The binder covers a surface made of one helix, the neighbouring strands and the edge of a second helix, where hydrophobic side chains lie among several charged ones. The target is a PTS EIIB type-4 domain-containing protein from Erysipelotrichales, and the binder is a nanobody. All structures and outcomes here are computed predictions, untested by experiment.

Target sequence: MSFVFTRVDDRAIHGQTVTMWSKIFQNNGILLVDDEISNDPTMRQIYKNAAVGMKVFIYTVEQALIKAKQASESERNYILIARSPIVFEKLEKGGVNVGNKITLGPVSQEEGRTLLAQFTALNDEEIQACEYLSEKGKEIVFQNIPSTQAVDWKSVHHK

Starting nanobody: EVQLVESGGGVVQPGGSLRLSCAASGFTFSSYPMSWVRQAPGKGPEWVSSIYKDGSVALYADSVKGRFTISRDNSKNTLYLQMNSLRPEDTALYYCARDTLLGNDDNWEVSSQGTLVTVSS

Co-folded model of the target and the binder:
């Protein structure tokens, strides 16, 4: 089994949004890979409780090189979330199959970022991470909630 | 029942080497990632190193990178930690742990007494 839904979201886990996606993708839990959240006991507790009725597992990128690899090879289904596509690039380079499709949700505009879709802005390093993932054959789409039309990465960013 | 038995600890001079072993029984060893954890006197547990179930990924705490090597032999149900260039701050009780797939906040399946490593002149 592999990750059934793999998403970038600047908010990490927003309960209403992740609940909508989990109704489409049957799963046994959510893996959140984020160094800052993992290393902060208060943030860990917030995100452990962010999705009612779902198990949330929170790892650093380094831990995920083992934990996410084991999850991707298990017979159970998981949702995989990170706040940046750079995390998924690191996992793939470390031998973790993050799934065939990556859904880019909201990433806030800030200095150094380019707005690529209605709610998603990426800086150069994040764009390079998406280019790497696309070259590895991953389908990358922009989509905030299931009811909106997905926008293909390749239609927005020319190689 | 899950059993983990550590051995190979002892007293060694700074700069010395030790090799720790962890014999596992009561579970399918080759199905689980394994870790070494250490606890210095008066301190909380500190993760040292982890290895994936087939040995394909090995991870190290920054404090031990380049000095320690984790390995496993799935045919012998044994986990190893080769410790080189030992320093006084490596003094601790070392124990192995079976990682569960998920739920690692409470993922200690079995802990033994560990094996004591003392690095002292």
């Amino acid at each position: 089994m592999s990750f059934v839904f793999t998403r970038v979201d600047d908010r990490a886990i927003h309960g209403q949004t992740v609940t909508m996606w989990s109704k489409i993708f049957q799963n046994n839990g959510i893996l959140l890979v984020d160094d800052e959240i993992s290393n902060d006991p208060t943030m860990r507790q917030i995100y452990k409780n962010a999705a009612v009725g779902m198990k949330v597992f929170i790892y650093t990128v380094e831990q995920a090189l083992i934990k996410a690899k084991q999850a991707s090879e298990s017979e159970r289904n998981y949702i995989l979330i990170a706040r940046s596509p750079i995390v998924f690039e690191k996992l793939e380079k470390g031998g973790v199959n993050v799934g065939n499709k990556i859904t880019l949700g909201p990433v806030s505009q800030e200095e150094g970022r380019t707005l690529l879709a209605q709610f998603t802005a990426l800086n150069d390093e994040e764009i390079q991470a998406c280019e790497y993932l696309s070259e590895k054959g991953k389908e990358i789409v922009f989509q905030n909630i299931p009811s909106t039309q997905a926008v293909d990465w390749k239609s927005v960013h020319h190689k | 029942e899950v059993q983990l038995v550590e051995s190979g600890g002892g007293v060694v001079q700074p700069g010395g080497s030790l090799r720790l072993s962890c014999a596992a029984s009561g579970f399918t060893f080759s199905s689980y990632p394994m870790s070494w954890v250490r606890q210095a006197p008066g301190k909380g547990p500190e993760w040292v190193s982890s290895i994936y179930k087939d040995g394909s990924v090995a991870l190290y705490a920054d404090s031990v990178k380049g000095r320690f090597t984790i390995s496993r032999d799935n045919s012998k149900n044994t986990l190893y930690l080769q410790m080189n260039s030992l320093r006084p701050e490596d003094t601790a009780l070392y124990y192995c742990a079976r990682d569960t797939l998920l739920g690692n906040d409470d993922n200690w399946e079995v802990s033994s007494q560990g094996t004591l490593v003392t690095v002292s002149s």

Initially, binder Pro33, Tyr52, Val57 and Leu59 gather around Ile66 on the target's helix, while binder Leu102 lies across the strands. Each variant is compared with the reference, meaning the best design so far.

## Aspartate at 52

Swapping binder tyrosine 52 to aspartate is expected to hurt. The tyrosine rests against target Ile66, Lys69, Gln70 and Glu73 and hydrogen-bonds to Glu73, whereas the variant cannot be placed reliably. A short acid probably loses that packing and may repel Glu73.

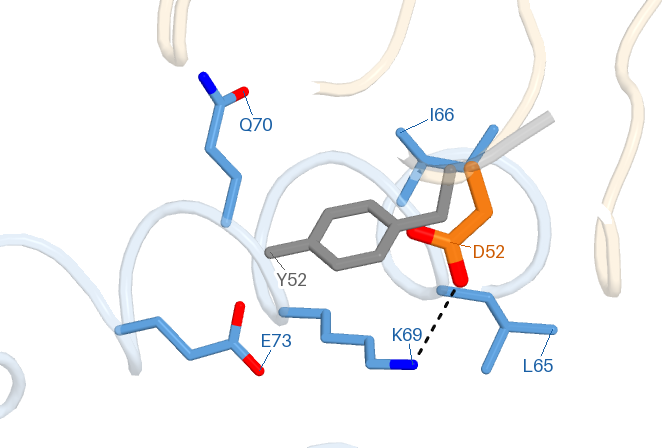
Tyrosine 52 to aspartate, with the old side chain gray, the new one orange, and target residues including Ile66, Lys69 and Glu73 blue. Here and below, any dashes link polar atoms that lie close in one sampled model; some don't hold up in repeat predictions, and the text doesn't count them.

## Phenylalanine at 52

Changing binder tyrosine 52 to phenylalanine should make little difference, so the reference stays. The ring still meets target Ile66, Lys69 and Gln70 but loses Glu73, suggesting that packing matters more here than the hydroxyl's hydrogen bond.

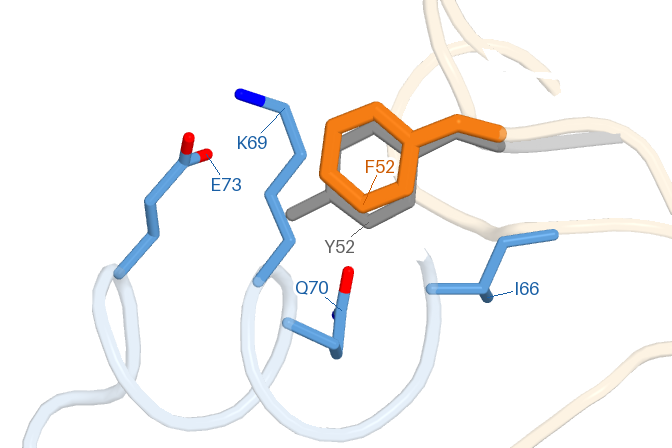
Tyrosine 52 to phenylalanine, beside target Ile66, Lys69, Gln70 and Glu73.

## Glutamate at 52

Taking binder tyrosine 52 to glutamate is expected to hurt badly. No dependable arrangement on the target emerges. Though longer than aspartate, glutamate likewise offers the helix no flat face, and it may bring its charge nearer target Glu73.

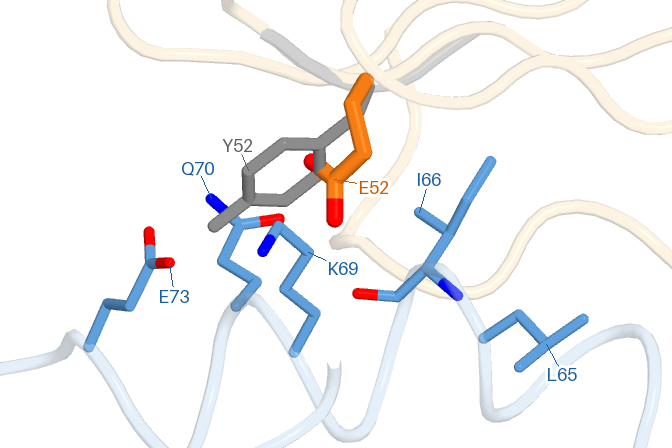
Tyrosine 52 to glutamate, overlaid on the earlier design's pose, near target Ile66, Lys69 and Glu73.

## Positions 102 and 104

Together, binder leucine 102 to aspartate and asparagine 104 to phenylalanine are expected to help, and this variant becomes the reference. Position 102 trades packing against target Phe57, Tyr59 and Tyr78 for a salt bridge to target Lys55. Where the asparagine had no stable partner, Phe104 leans on target Tyr59 and Lys67.

Binder Leu101 also gains a backbone hydrogen bond to target Tyr59 and contact with Lys67. The whole loop appears better seated, though neither swap can be credited alone.

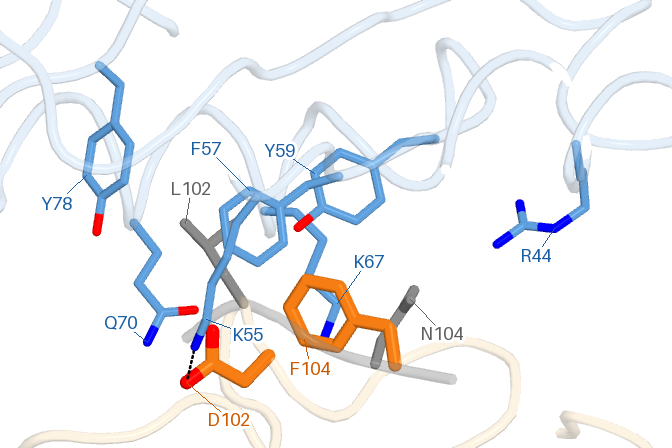
Leucine 102 to aspartate and asparagine 104 to phenylalanine, among target Lys55, Phe57, Tyr59 and Lys67.

## Serine at 103

The swap of binder glycine 103 to serine is expected to help and is carried forward. Glycine makes no lasting contact and serine only grazes target Lys67, so the contacts explain little. Serine may restrict a flexible loop.

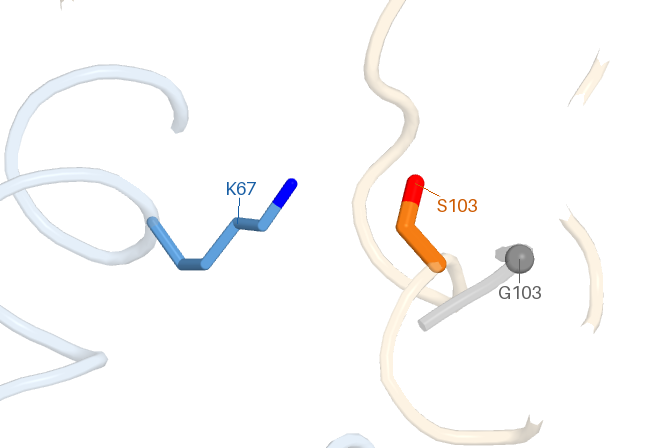
Glycine 103 to serine, beside target Lys67.

## Threonine at 57

No real change is expected from binder valine 57 to threonine, and the reference keeps valine. Valine here touches target Leu65 and Ile66, while threonine retains only Ile66. Their similar branched shapes probably make the exchange tolerable.

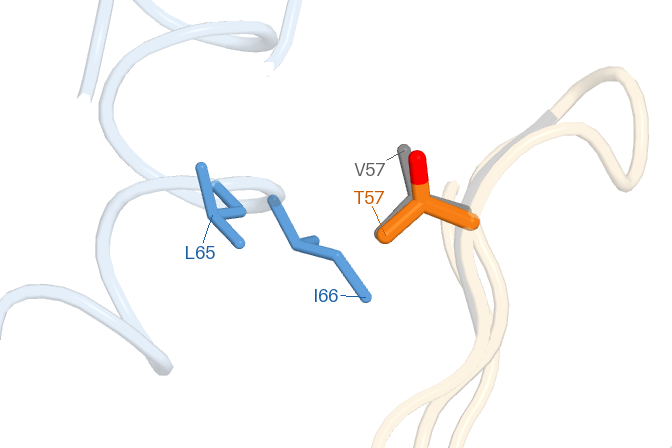
Valine 57 to threonine, with target Leu65 and Ile66.

## Arginine at 100

Binder threonine 100 to arginine looks neutral and is not kept. Both residues hydrogen-bond to target Lys67 through the backbone, which may be why the side chain matters so little.

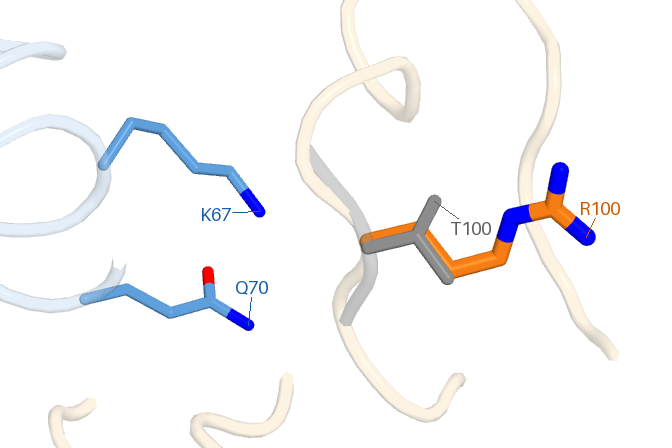
Threonine 100 to arginine, near target Lys67 and Gln70.

## Positions 50 and 52

Pairing binder serine 50 to tyrosine with tyrosine 52 to phenylalanine is expected to hurt greatly. In the reference, Ser50 just brushes target Ile66, and Tyr52 hydrogen-bonds to target Glu73 and the backbone of Lys69. The variant has no trustworthy placement. Since phenylalanine alone is tolerated in the starting design, suspicion falls on crowding at 50.

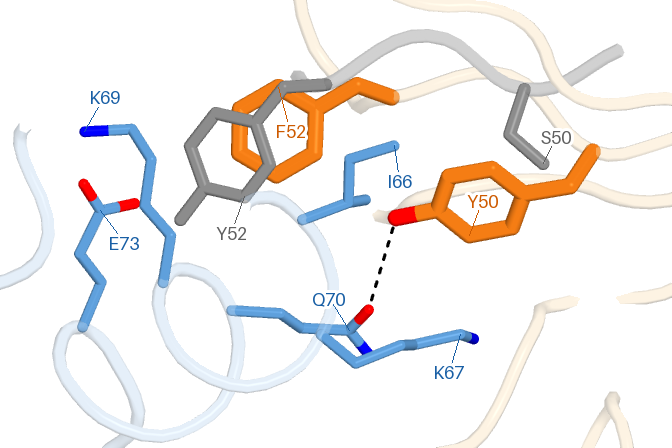
Serine 50 to tyrosine and tyrosine 52 to phenylalanine, facing target Ile66, Lys69 and Glu73.

## Positions 50 and 51

Binder serine 50 to phenylalanine plus isoleucine 51 to glutamate should hurt severely. Both original residues only skim target Ile66, yet the variant's position becomes uncertain. Bulk at 50 could be responsible, as could a charge at 51, which usually points into a nanobody's core.

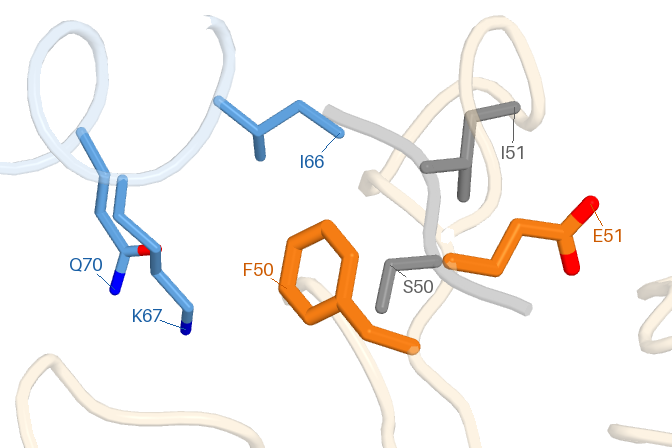
Serine 50 to phenylalanine and isoleucine 51 to glutamate, with target Ile66, Lys67 and Gln70.

## Positions 33 and 57

Combining binder proline 33 to aspartate with valine 57 to leucine is expected to hurt a great deal. Leucine preserves valine's contacts with target Leu65 and Ile66. Asp33, however, replaces proline's packing against target Ile66 and Gln70 with a hydrogen bond to Gln70, and binder Tyr52 loses its contact with that glutamine.

New hydrogen bonds, from the binder's Leu101 backbone to target Gln70 and from binder Ser103 to target Lys67, do not compensate. Lost hydrophobic cover at 33 is the likelier cause, although the swaps are not separated.

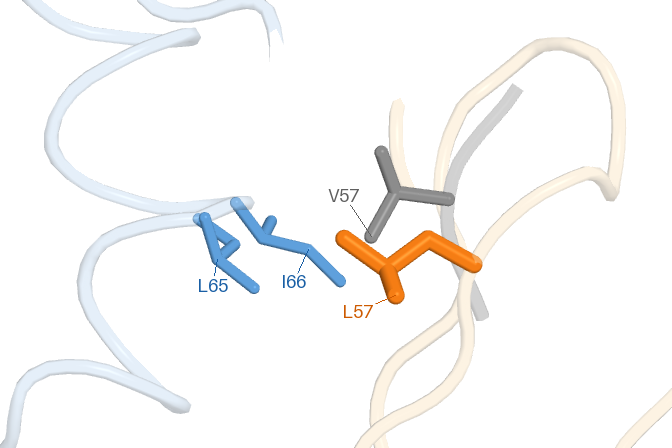
Valine 57 to leucine, against target Leu65 and Ile66.

## Positions 52 and 102

Two swaps, binder tyrosine 52 to tryptophan and aspartate 102 to tryptophan, are expected to hurt heavily. Trp52 covers the same helix residues without tyrosine's hydrogen bonds. Trp102 gives up the salt bridge to target Lys55 and scarcely reaches target Phe57 and Tyr59. Either loss may matter, and gains elsewhere, including a salt bridge from binder Asp106 to target Lys48, fall short.

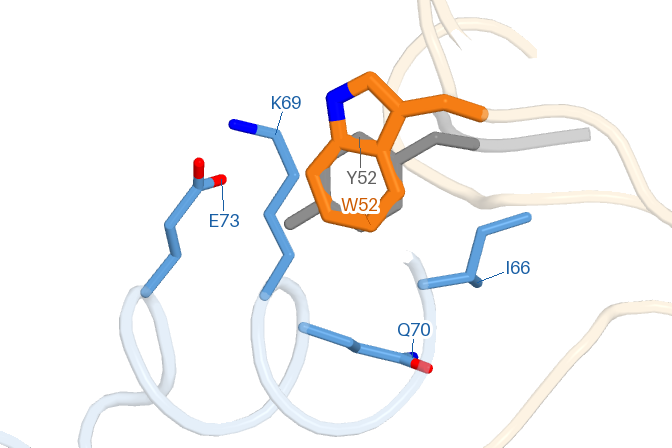
Tyrosine 52 to tryptophan, beside target Ile66, Lys69, Gln70 and Glu73.

## Positions 102 and 104 again

Changing binder aspartate 102 to glutamate and phenylalanine 104 to tyrosine is expected to help, and both enter the reference. Glu102 keeps the salt bridge to target Lys55 and the contact with Phe57. Tyr104 stays on target Tyr59 but leaves Gln63 and Lys67 for Lys48, where it both packs and hydrogen-bonds. Binder Asp105 meanwhile loses its salt bridge to that lysine. The benefit could come from the added hydroxyl, the longer acid, or both.

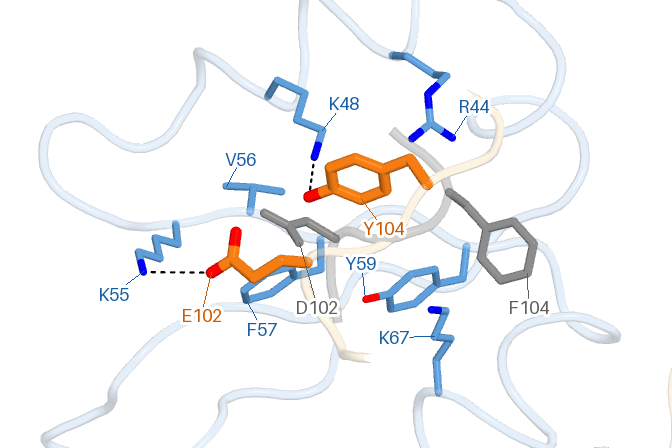
Aspartate 102 to glutamate and phenylalanine 104 to tyrosine, among target Lys48, Lys55, Phe57 and Tyr59.

## Positions 59 and 102

Binder leucine 59 to valine, made with glutamate 102 to isoleucine, is expected to hurt sharply. Valine still meets target Glu62 and Ile66 and adds Leu65. Isoleucine cannot pair with target Lys55 and makes only glancing contact with target Phe57, Tyr59 and Lys67. The missing salt bridge seems the more plausible cause.

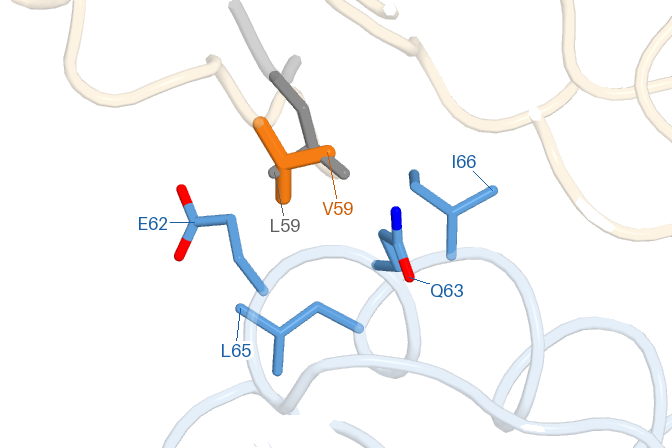
Leucine 59 to valine, near target Glu62, Leu65 and Ile66.

## Methionine at 52

On its own, binder tyrosine 52 to methionine should hurt badly. Without the ring that lies along the helix and the hydroxyl that bonds to target Glu73, the complex cannot be modelled with confidence. A flexible hydrophobic chain is apparently no substitute for a rigid aromatic one.

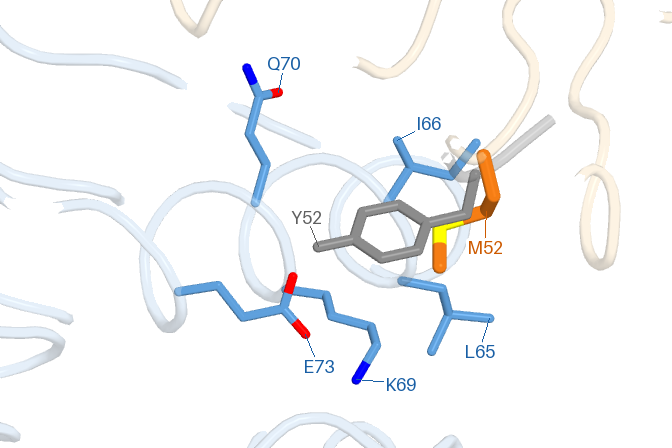
Tyrosine 52 to methionine, with target Ile66, Lys69, Gln70 and Glu73.

## Positions 53 and 56

Swapping binder lysine 53 to tyrosine and serine 56 to tyrosine is expected to hurt greatly. In the reference, Lys53 forms a salt bridge with target Glu73, and Ser56 lightly touches target Lys69. The variant finds no convincing seat, perhaps because the charge pair is gone or because the new rings crowd the helix.

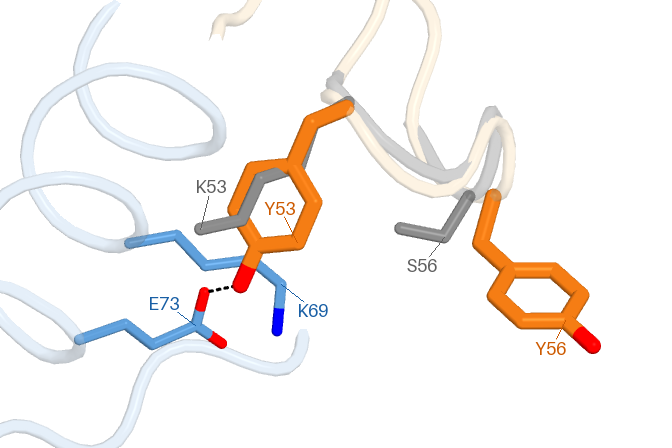
Lysine 53 to tyrosine and serine 56 to tyrosine, near target Lys69 and Glu73.

## What the target wants

The best design overall carries Glu102, Ser103 and Tyr104. It is predicted to be far better than the start, with moderate confidence in its interface.

Its sequence: EVQLVESGGGVVQPGGSLRLSCAASGFTFSSYPMSWVRQAPGKGPEWVSSIYKDGSVALYADSVKGRFTISRDNSKNTLYLQMNSLRPEDTALYYCARDTLESYDDNWEVSSQGTLVTVSS

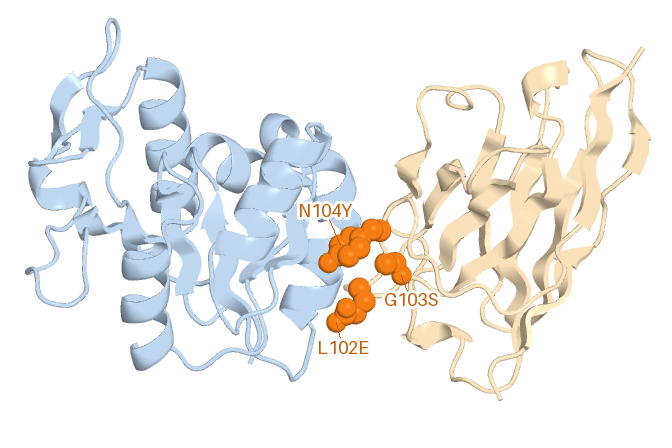
The whole final complex, with the target pale blue, the binder pale orange and side chains that differ from the start as orange spheres.

Along the helix, the predictions favor compact, mostly hydrophobic cover for target Ile66 from binder Pro33, Val57 and Leu59, with tyrosine or phenylalanine at 52. Complementary charges surround this patch: binder Lys53, Lys65 and Asp99 pair with target Glu73, Glu62 and Lys67, respectively.

Over the strands, they favor binder Leu101 nestled against target Phe57 and Tyr78, an acid at 102 facing target Lys55, and serine rather than glycine at 103. An aromatic residue at binder position 104 suits target Tyr59, and tyrosine there also reaches target Lys48.

Threonine at binder position 57 and arginine at 100 are tolerated without gain. The predictions argue against acids or methionine at 52. Less certainly, since the evidence comes from paired swaps, they also disfavor large rings at 50, acids at 33 or 51, tyrosines at 53 and 56, and replacing the acid at 102 with a hydrophobic side chain.